# Fitting a nanobody to the phenylalanine loop of TsaE

A phenylalanine on a loop of TsaE, a tRNA threonylcarbamoyladenosine biosynthesis protein from Alphaproteobacteria, marked the site examined here. Around its ring lay prolines, small hydroxyl residues and charges of both signs.

Target sequence: MSKTVTVSDQTGTEALAARLAAIAKPGDVILMHGTLGMGKSAFCRAFIRAVADNPHEEVPSPTFTLVQIYELDRLPVWHFDLYRLSDPEEIHELDIEDAFADAVSLIEWPDRLEYLTPENRLDIHIEPGSTPDGRVFILEPSGDDWVTRIDQLAGEGV

Starting nanobody: QVKLEESGGGLVQAGGSLRLSCAASGRSISTFTMGWFRQTPGKERELVAAISGGGGITHYADSVKGRFTISRDNAKSTVYLQMNSLKPEDTAVYYCAAYDDDDEGEYWGPGTQVTVSS

Backbone model:
Amino acid sequence: MSKTVTVSDQTGTEALAARLAAIAKPGDVILMHGTLGMGKSAFCRAFIRAVADNPHEEVPSPTFTLVQIYELDRLPVWHFDLYRLSDPEEIHELDIEDAFADAVSLIEWPDRLEYLTPENRLDIHIEPGSTPDGRVFILEPSGDDWVTRIDQLAGEGV
Amino acid sequence: QVKLEESGGGLVQAGGSLRLSCAASGRSISTFTMGWFRQTPGKERELVAAISGGGGITHYADSVKGRFTISRDNAKSTVYLQMNSLKPEDTAVYYCAAYDDDDEGEYWGPGTQVTVSS
């Protein structure tokens, strides 16, 4: 079920993000796992820029605000960083259920979701690669639709 | 490493204005998300305002909207908070914060006191 994608630099990270953005649709939830400095924010930025079709789209980290909403023409994207989330009630104040219903949710530090974690989702785990800027992305689909889309992505990415 | 240092705090009468500055050194902050937080004794630090690296996206706490303006000058590696129509409730220690999206590193200044007298 899992797919592993190895990239040698940030350009590779951006290409992977753009490929996932091209198949994304409303209601998708993408959970970004990785320790500090693994490229979660760089992936999210590239994803949003690809949806916006604008490589200059400004994508600041929502670490201070917890969420940044992008009302993009093709696909609304809500970008969450839950690192600073300390009180479970704060999740409800972010309107995350609205994002799950109507938008793509990109969620950094998703363990803070706990029981709110959707059954239909993509978990992306980012680990160090063989070079300083290289990364290994482990794509773990949950739910039949995600399994199908990730299988199709693997067939195209050769 | 990034070092942040706030300045511009002090005593001001209600209705007055202050401009806080946050000077950064060590590394370029031109792509960092920058923020101002404030804290009163016995309370948690709260976000006051935030600004994107390019300056195009800003956020404000509801309690300061229309009165405070965050801005940045990347050539000088400096972030500002213009505080107008100050109220006694704005009395706090104000902290500058920076977040490096790529390294996911977080940096804080030591804070500057703002005191608004009635």

All structures were computed, and each outcome reports how a structure prediction model rated the interface, with nothing measured. Numbering is sequential along each chain, and the parent is the best design at the time.

Initially, the nanobody's Thr33, Phe37, Leu47, Ala97 and Tyr99 surrounded target Phe64. Its CDR2 loop met target Glu58, while its acidic CDR3 paired with target Lys40, Arg45 and Arg84.

## G53S/E104D

Binder Gly53 made a backbone hydrogen bond to target Glu58, and binder Glu104 contacted target Leu36, Gly37 and Lys40. The mutant was predicted to bind worse. Ser53 lost the hydrogen bond, and Asp104, probably too short, lost the salt bridge to Lys40. Either loss could have mattered.

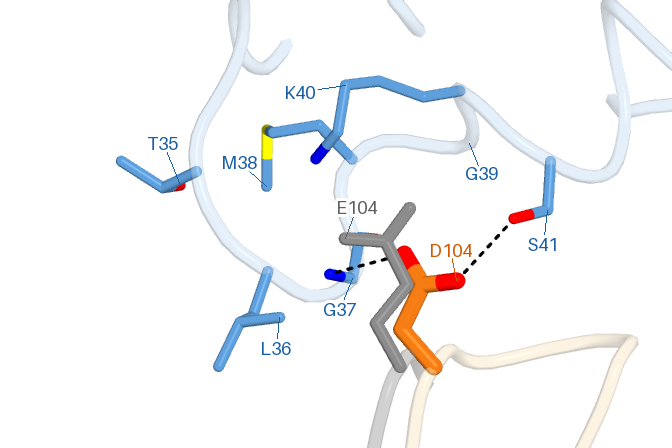
Binder change E104D, with the old side chain gray and the new one orange, beside target Leu36, Gly37 and Lys40 in blue. In every panel, a dashed line is a polar contact in that particular model; the text follows the consensus of the predictions, so the two can differ.

## T33V/G55P

Thr33 in CDR1 rested against target Phe64, whereas Gly55 in CDR2 only grazed target Glu58. Predicted binding was greatly reduced, and no reliable complex emerged. Proline may have distorted the loop, or the threonine hydroxyl may have been needed.

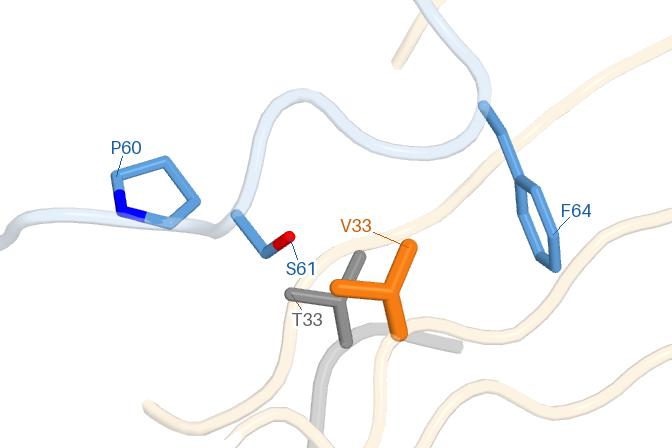
Binder change T33V near target Pro60, Ser61 and Phe64.

## D101S/D102T

In CDR3, Asp101 hydrogen-bonded to the backbone of target Ser61, and Asp102 paired with target Arg45. This mutant was far inferior by the score. It could not be placed with confidence, perhaps because neutral hydroxyls were poor substitutes for these carboxylates.

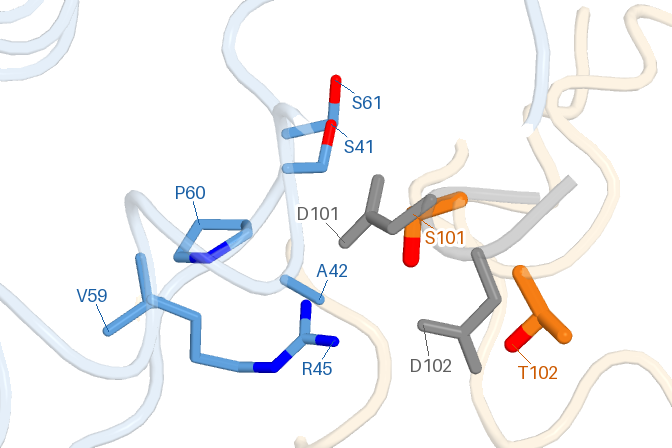
Binder changes D101S/D102T near target Ser41, Arg45 and Ser61.

## G53N/G54E

Both CDR2 glycines bonded to target Glu58 through their backbones. Predicted binding was essentially unchanged, and the parent was retained. Asn53 scarcely reached Glu58, while Glu54 kept the backbone bond and lay against it. The added packing may have offset the lost bond and the nearness of like charges.

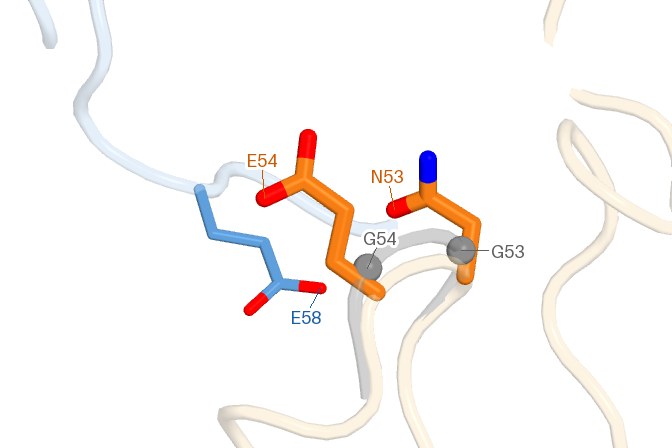
Binder changes G53N/G54E beside target Glu58.

## T33Y

Binder Thr33, next to target Phe64, became tyrosine. The change was computed to be unfavorable. The ring touched both Phe64 and Pro60 of the target, but binder Ser52 lost contact with Pro60, suggesting that the extra bulk disturbed neighboring packing.

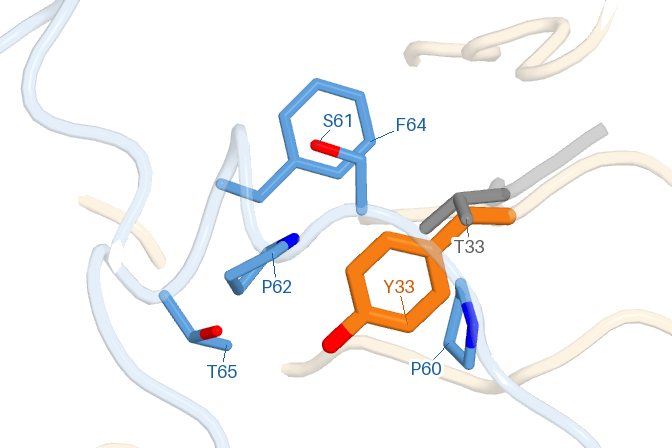
Binder change T33Y near target Pro60, Ser61 and Phe64.

## I57T/Y99H

Ile57 in CDR2 leaned on target Glu58 and Pro60, and Tyr99 in CDR3 on target Ser61, Thr63 and Phe64. The mutant was about level by the score and was not kept. Binder His99 gained a hydrogen bond to Ser61. Binder Thr57 stayed on Pro60 but traded packing against Glu58 for a backbone hydrogen bond.

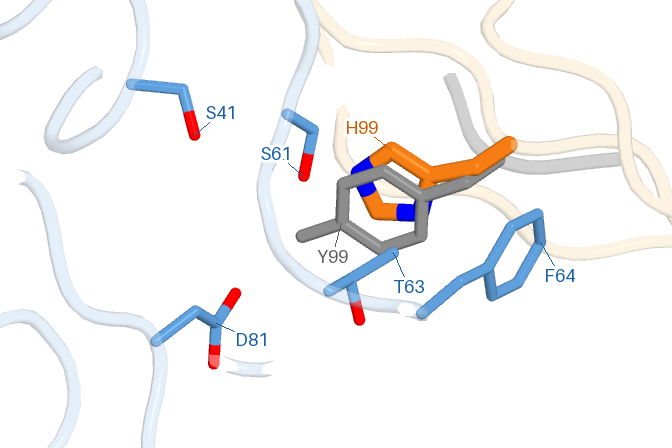
Binder change Y99H near target Ser61, Thr63 and Phe64.

## Y99H

Binder Tyr99, lying along target Ser61, Thr63 and Phe64, was next replaced alone. Predicted binding improved, and this mutant became the parent. Histidine preserved the packing and hydrogen-bonded to Ser61, so a compact polar ring apparently suited this partly polar loop. By comparison, I57T had probably cancelled the benefit.

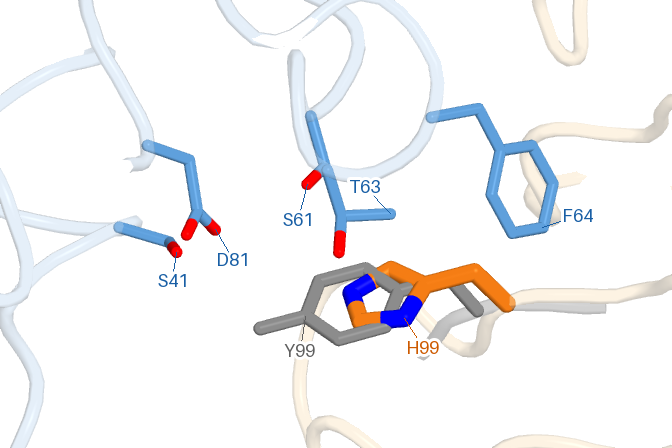
Binder change Y99H with target Ser61, Thr63, Phe64 and Asp81.

## D101Y/E106R

In CDR3, Asp101 bonded to the backbone of target Ser61, and Glu106 formed a salt bridge with target Arg84. The mutant was expected to be a stronger binder, and both changes were carried forward.

Tyr101 lay against target Ser41, Pro60 and Ser61 and reached the strand residues His79 and Glu108, hydrogen-bonding to both. Arg106 paired with target Asp81, bonded to Thr63 and rested on Tyr83. Target Arg84 now touched binder Phe37. The longer side chains seemingly found partners beyond the old acids' reach, although their contributions were not separated.

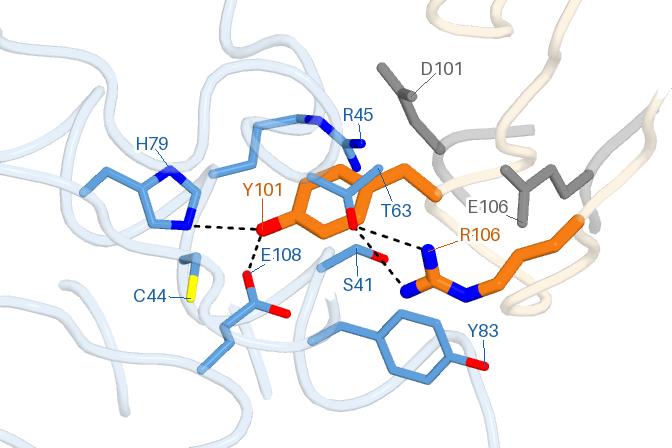
Binder changes D101Y/E106R among target Ser41, Thr63, His79, Tyr83 and Glu108.

## G55M/D103Y

Binder Gly55 had only marginal contact with target Glu58, as did binder Asp103 with target Gly37 and Met38. The mutant was predicted to bind far worse and had no dependable bound structure. The sparse original contacts did not explain this. Both mutants lacking Gly55 fared badly, hinting at a role in loop shape, but each carried another change.

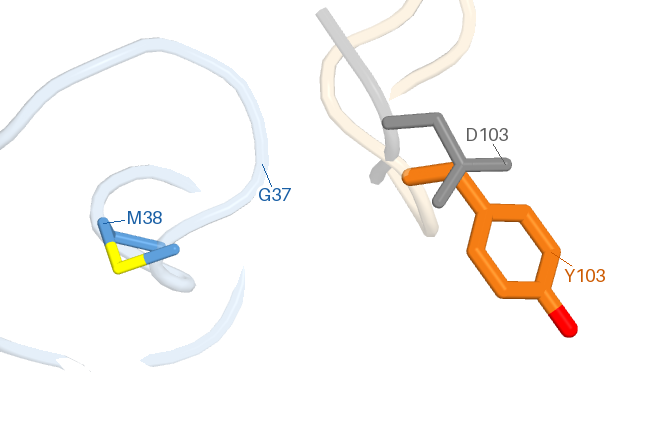
Binder change D103Y beside target Gly37 and Met38.

## S52R/H99V

Binder Ser52 bonded to target Glu58 and touched Pro60, while binder His99 engaged target Ser61, Thr63 and Phe64. Replacing both was computed to be highly unfavorable, leaving the binding geometry uncertain. Arginine may have crowded CDR2, and valine's side chain could not supply histidine's hydrogen bond.

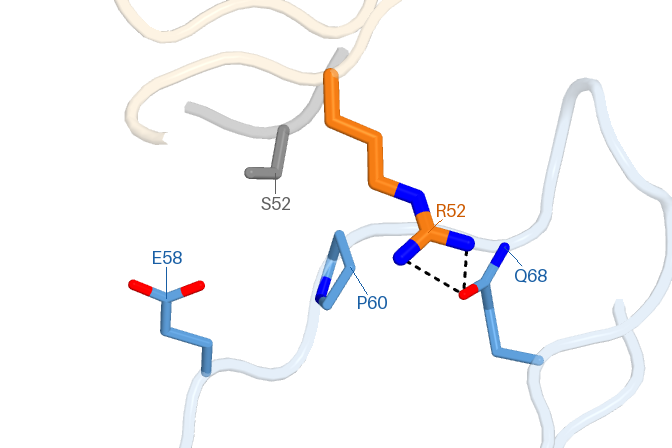
Binder change S52R near target Glu58, Pro60 and Gln68.

## Y101H

Binder Tyr101 spanned target Ser41, Pro60, Ser61, His79 and Glu108. With histidine there, predicted binding fell sharply. The smaller ring retained only Ser41 and Ser61. Aromatic character alone thus seemed insufficient, with tyrosine's length and hydroxyl probably needed to reach the strands.

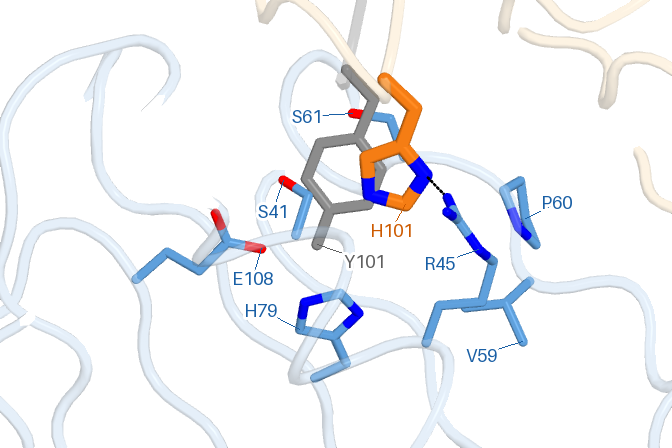
Binder change Y101H among target Ser41, Ser61, His79 and Glu108.

## D102H/R106L

Binder Asp102 held target Met38, Ser41 and Arg45, and binder Arg106 held target Thr63, Asp81 and Tyr83. The mutant was expected to be a much weaker binder. His102 made only glancing contacts, Leu106 settled on target Phe64, and binder Tyr101 lost its hold on target Glu108. Hydrophobic packing apparently could not repay the lost salt bridges and hydrogen bonds.

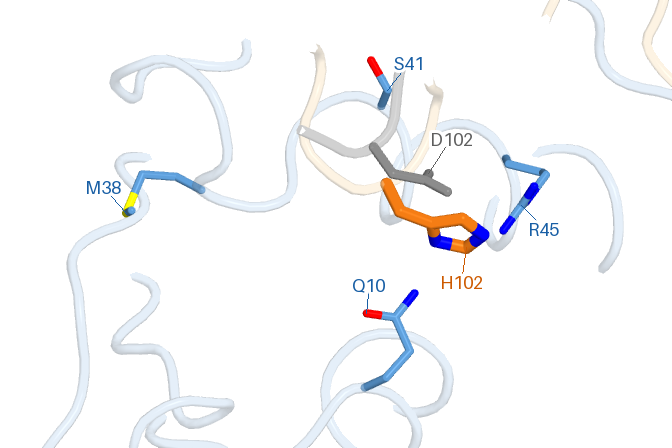
Binder change D102H near target Met38, Ser41 and Arg45.

## G53S

In this parent, binder Gly53 only brushed target Glu58. Serine proved far inferior by the score. It found no lasting partner, and in CDR3, Tyr101 lost its hydrogen bonds to target His79 and Glu108. The nanobody may have shifted, but local contacts gave no clear cause, and asparagine had earlier been tolerated here alongside G54E.

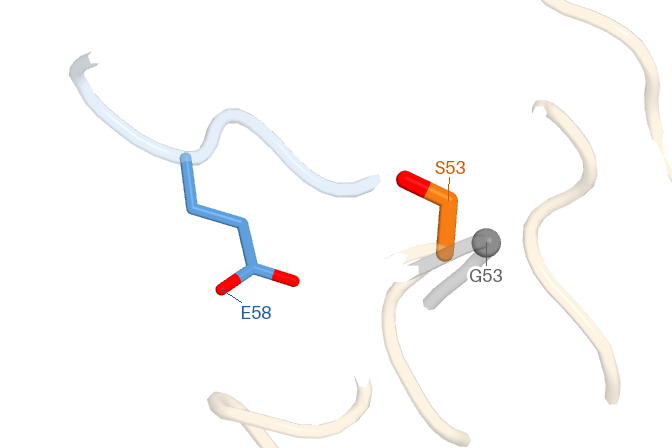
Binder change G53S beside target Glu58.

## G54S/D103E

Binder Gly54 made a backbone bond to target Glu58, while binder Asp103 skirted target Gly37 and Met38. The mutant was predicted to bind better and became the parent. Ser54 kept the backbone bond and added a side-chain hydrogen bond to Glu58, whereas Glu103 remained peripheral. Pairing a hydroxyl with a carboxylate offered a plausible explanation, though neither change was tested alone.

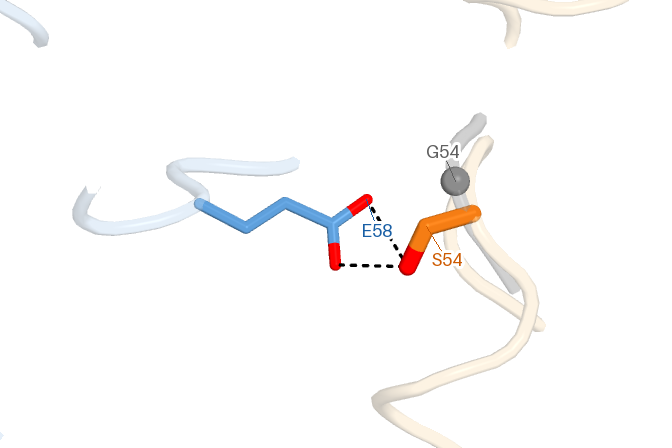
Binder change G54S beside target Glu58.

## Y101D/R106E

Binder Tyr101, bonded to target His79 and Glu108, and binder Arg106, paired with target Asp81, reverted to their original acids. Predicted binding was reduced. Asp101 regained the backbone of target Ser61, and Glu106 rejoined target Arg84. These contacts again appeared to be worth less than the broader network they replaced.

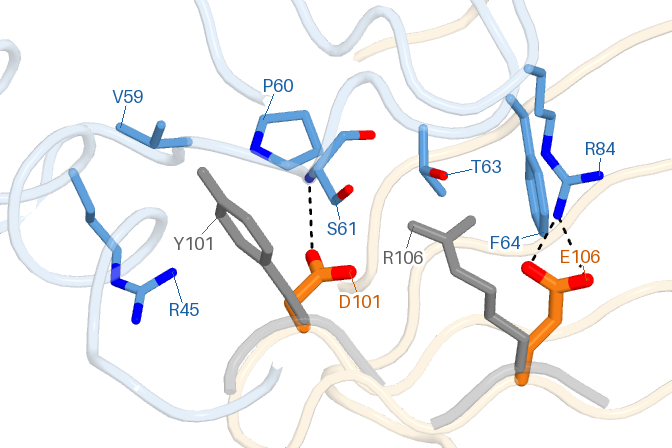
Binder changes Y101D/R106E near target Ser61, Thr63 and Arg84.

## S52R

Binder Ser52, bonded to target Glu58 and resting on Pro60, became arginine. The mutant was predicted to bind much worse, and its placement was unreliable. Although arginine can pair with glutamate, it probably lacked room here. This change alone might also have accounted for the S52R/H99V result.

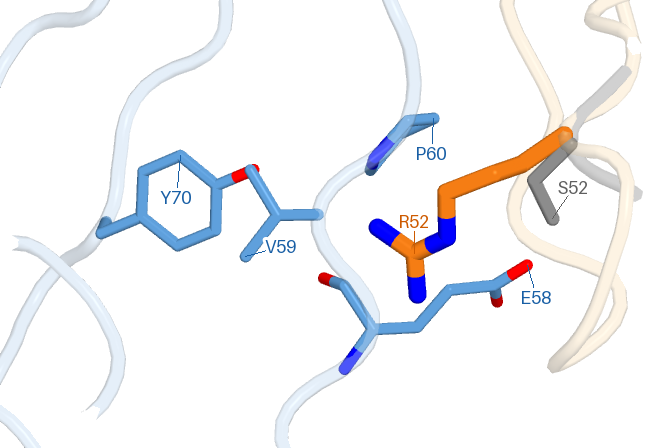
Binder change S52R, laid onto the earlier design's pose, near target Glu58, Val59, Pro60 and Tyr70.

## The resulting design: G54S/Y99H/D101Y/D103E/E106R

The best design overall was predicted to bind far better than the starting nanobody, and its interface was modelled with confidence.

Final sequence: QVKLEESGGGLVQAGGSLRLSCAASGRSISTFTMGWFRQTPGKERELVAAISGSGGITHYADSVKGRFTISRDNAKSTVYLQMNSLKPEDTAVYYCAAHDYDEEGRYWGPGTQVTVSS

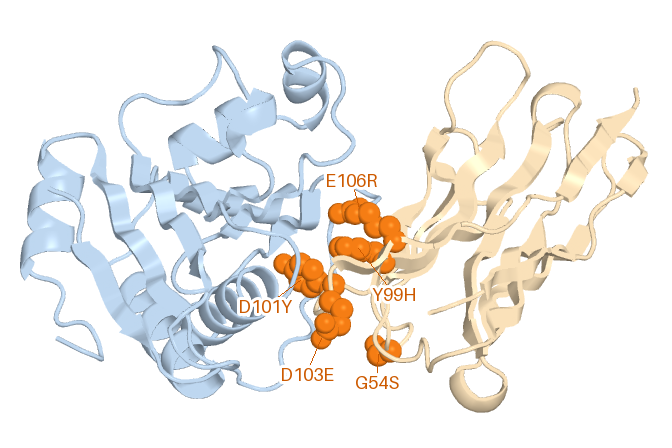
The whole final complex, with the target pale blue, the binder pale orange and side chains that differ from the start as orange spheres.

## What TsaE asked of a binder

The predictions favored enclosing target Phe64 with binder Thr33, Phe37, Leu47, Ala97 and His99, whose polar ring also bonded to target Ser61. At target Glu58, they favored CDR2 backbone hydrogen bonds and small hydroxyl side chains at positions 52 and 54, with hydrophobic Ile57 alongside.

In CDR3, the preferred combination was a long, hydrogen-bonding aromatic at 101 for target His79 and Glu108, an acid at 102 for target Arg45, and arginine at 106 for target Asp81.

The clearest binder residues to avoid, each computed to be unfavorable alone, were tyrosine at 33, arginine at 52, serine at 53 and histidine at 101. Replacing Gly55 or Asp102, or shortening Glu104, also looked risky, although that evidence came only from paired changes.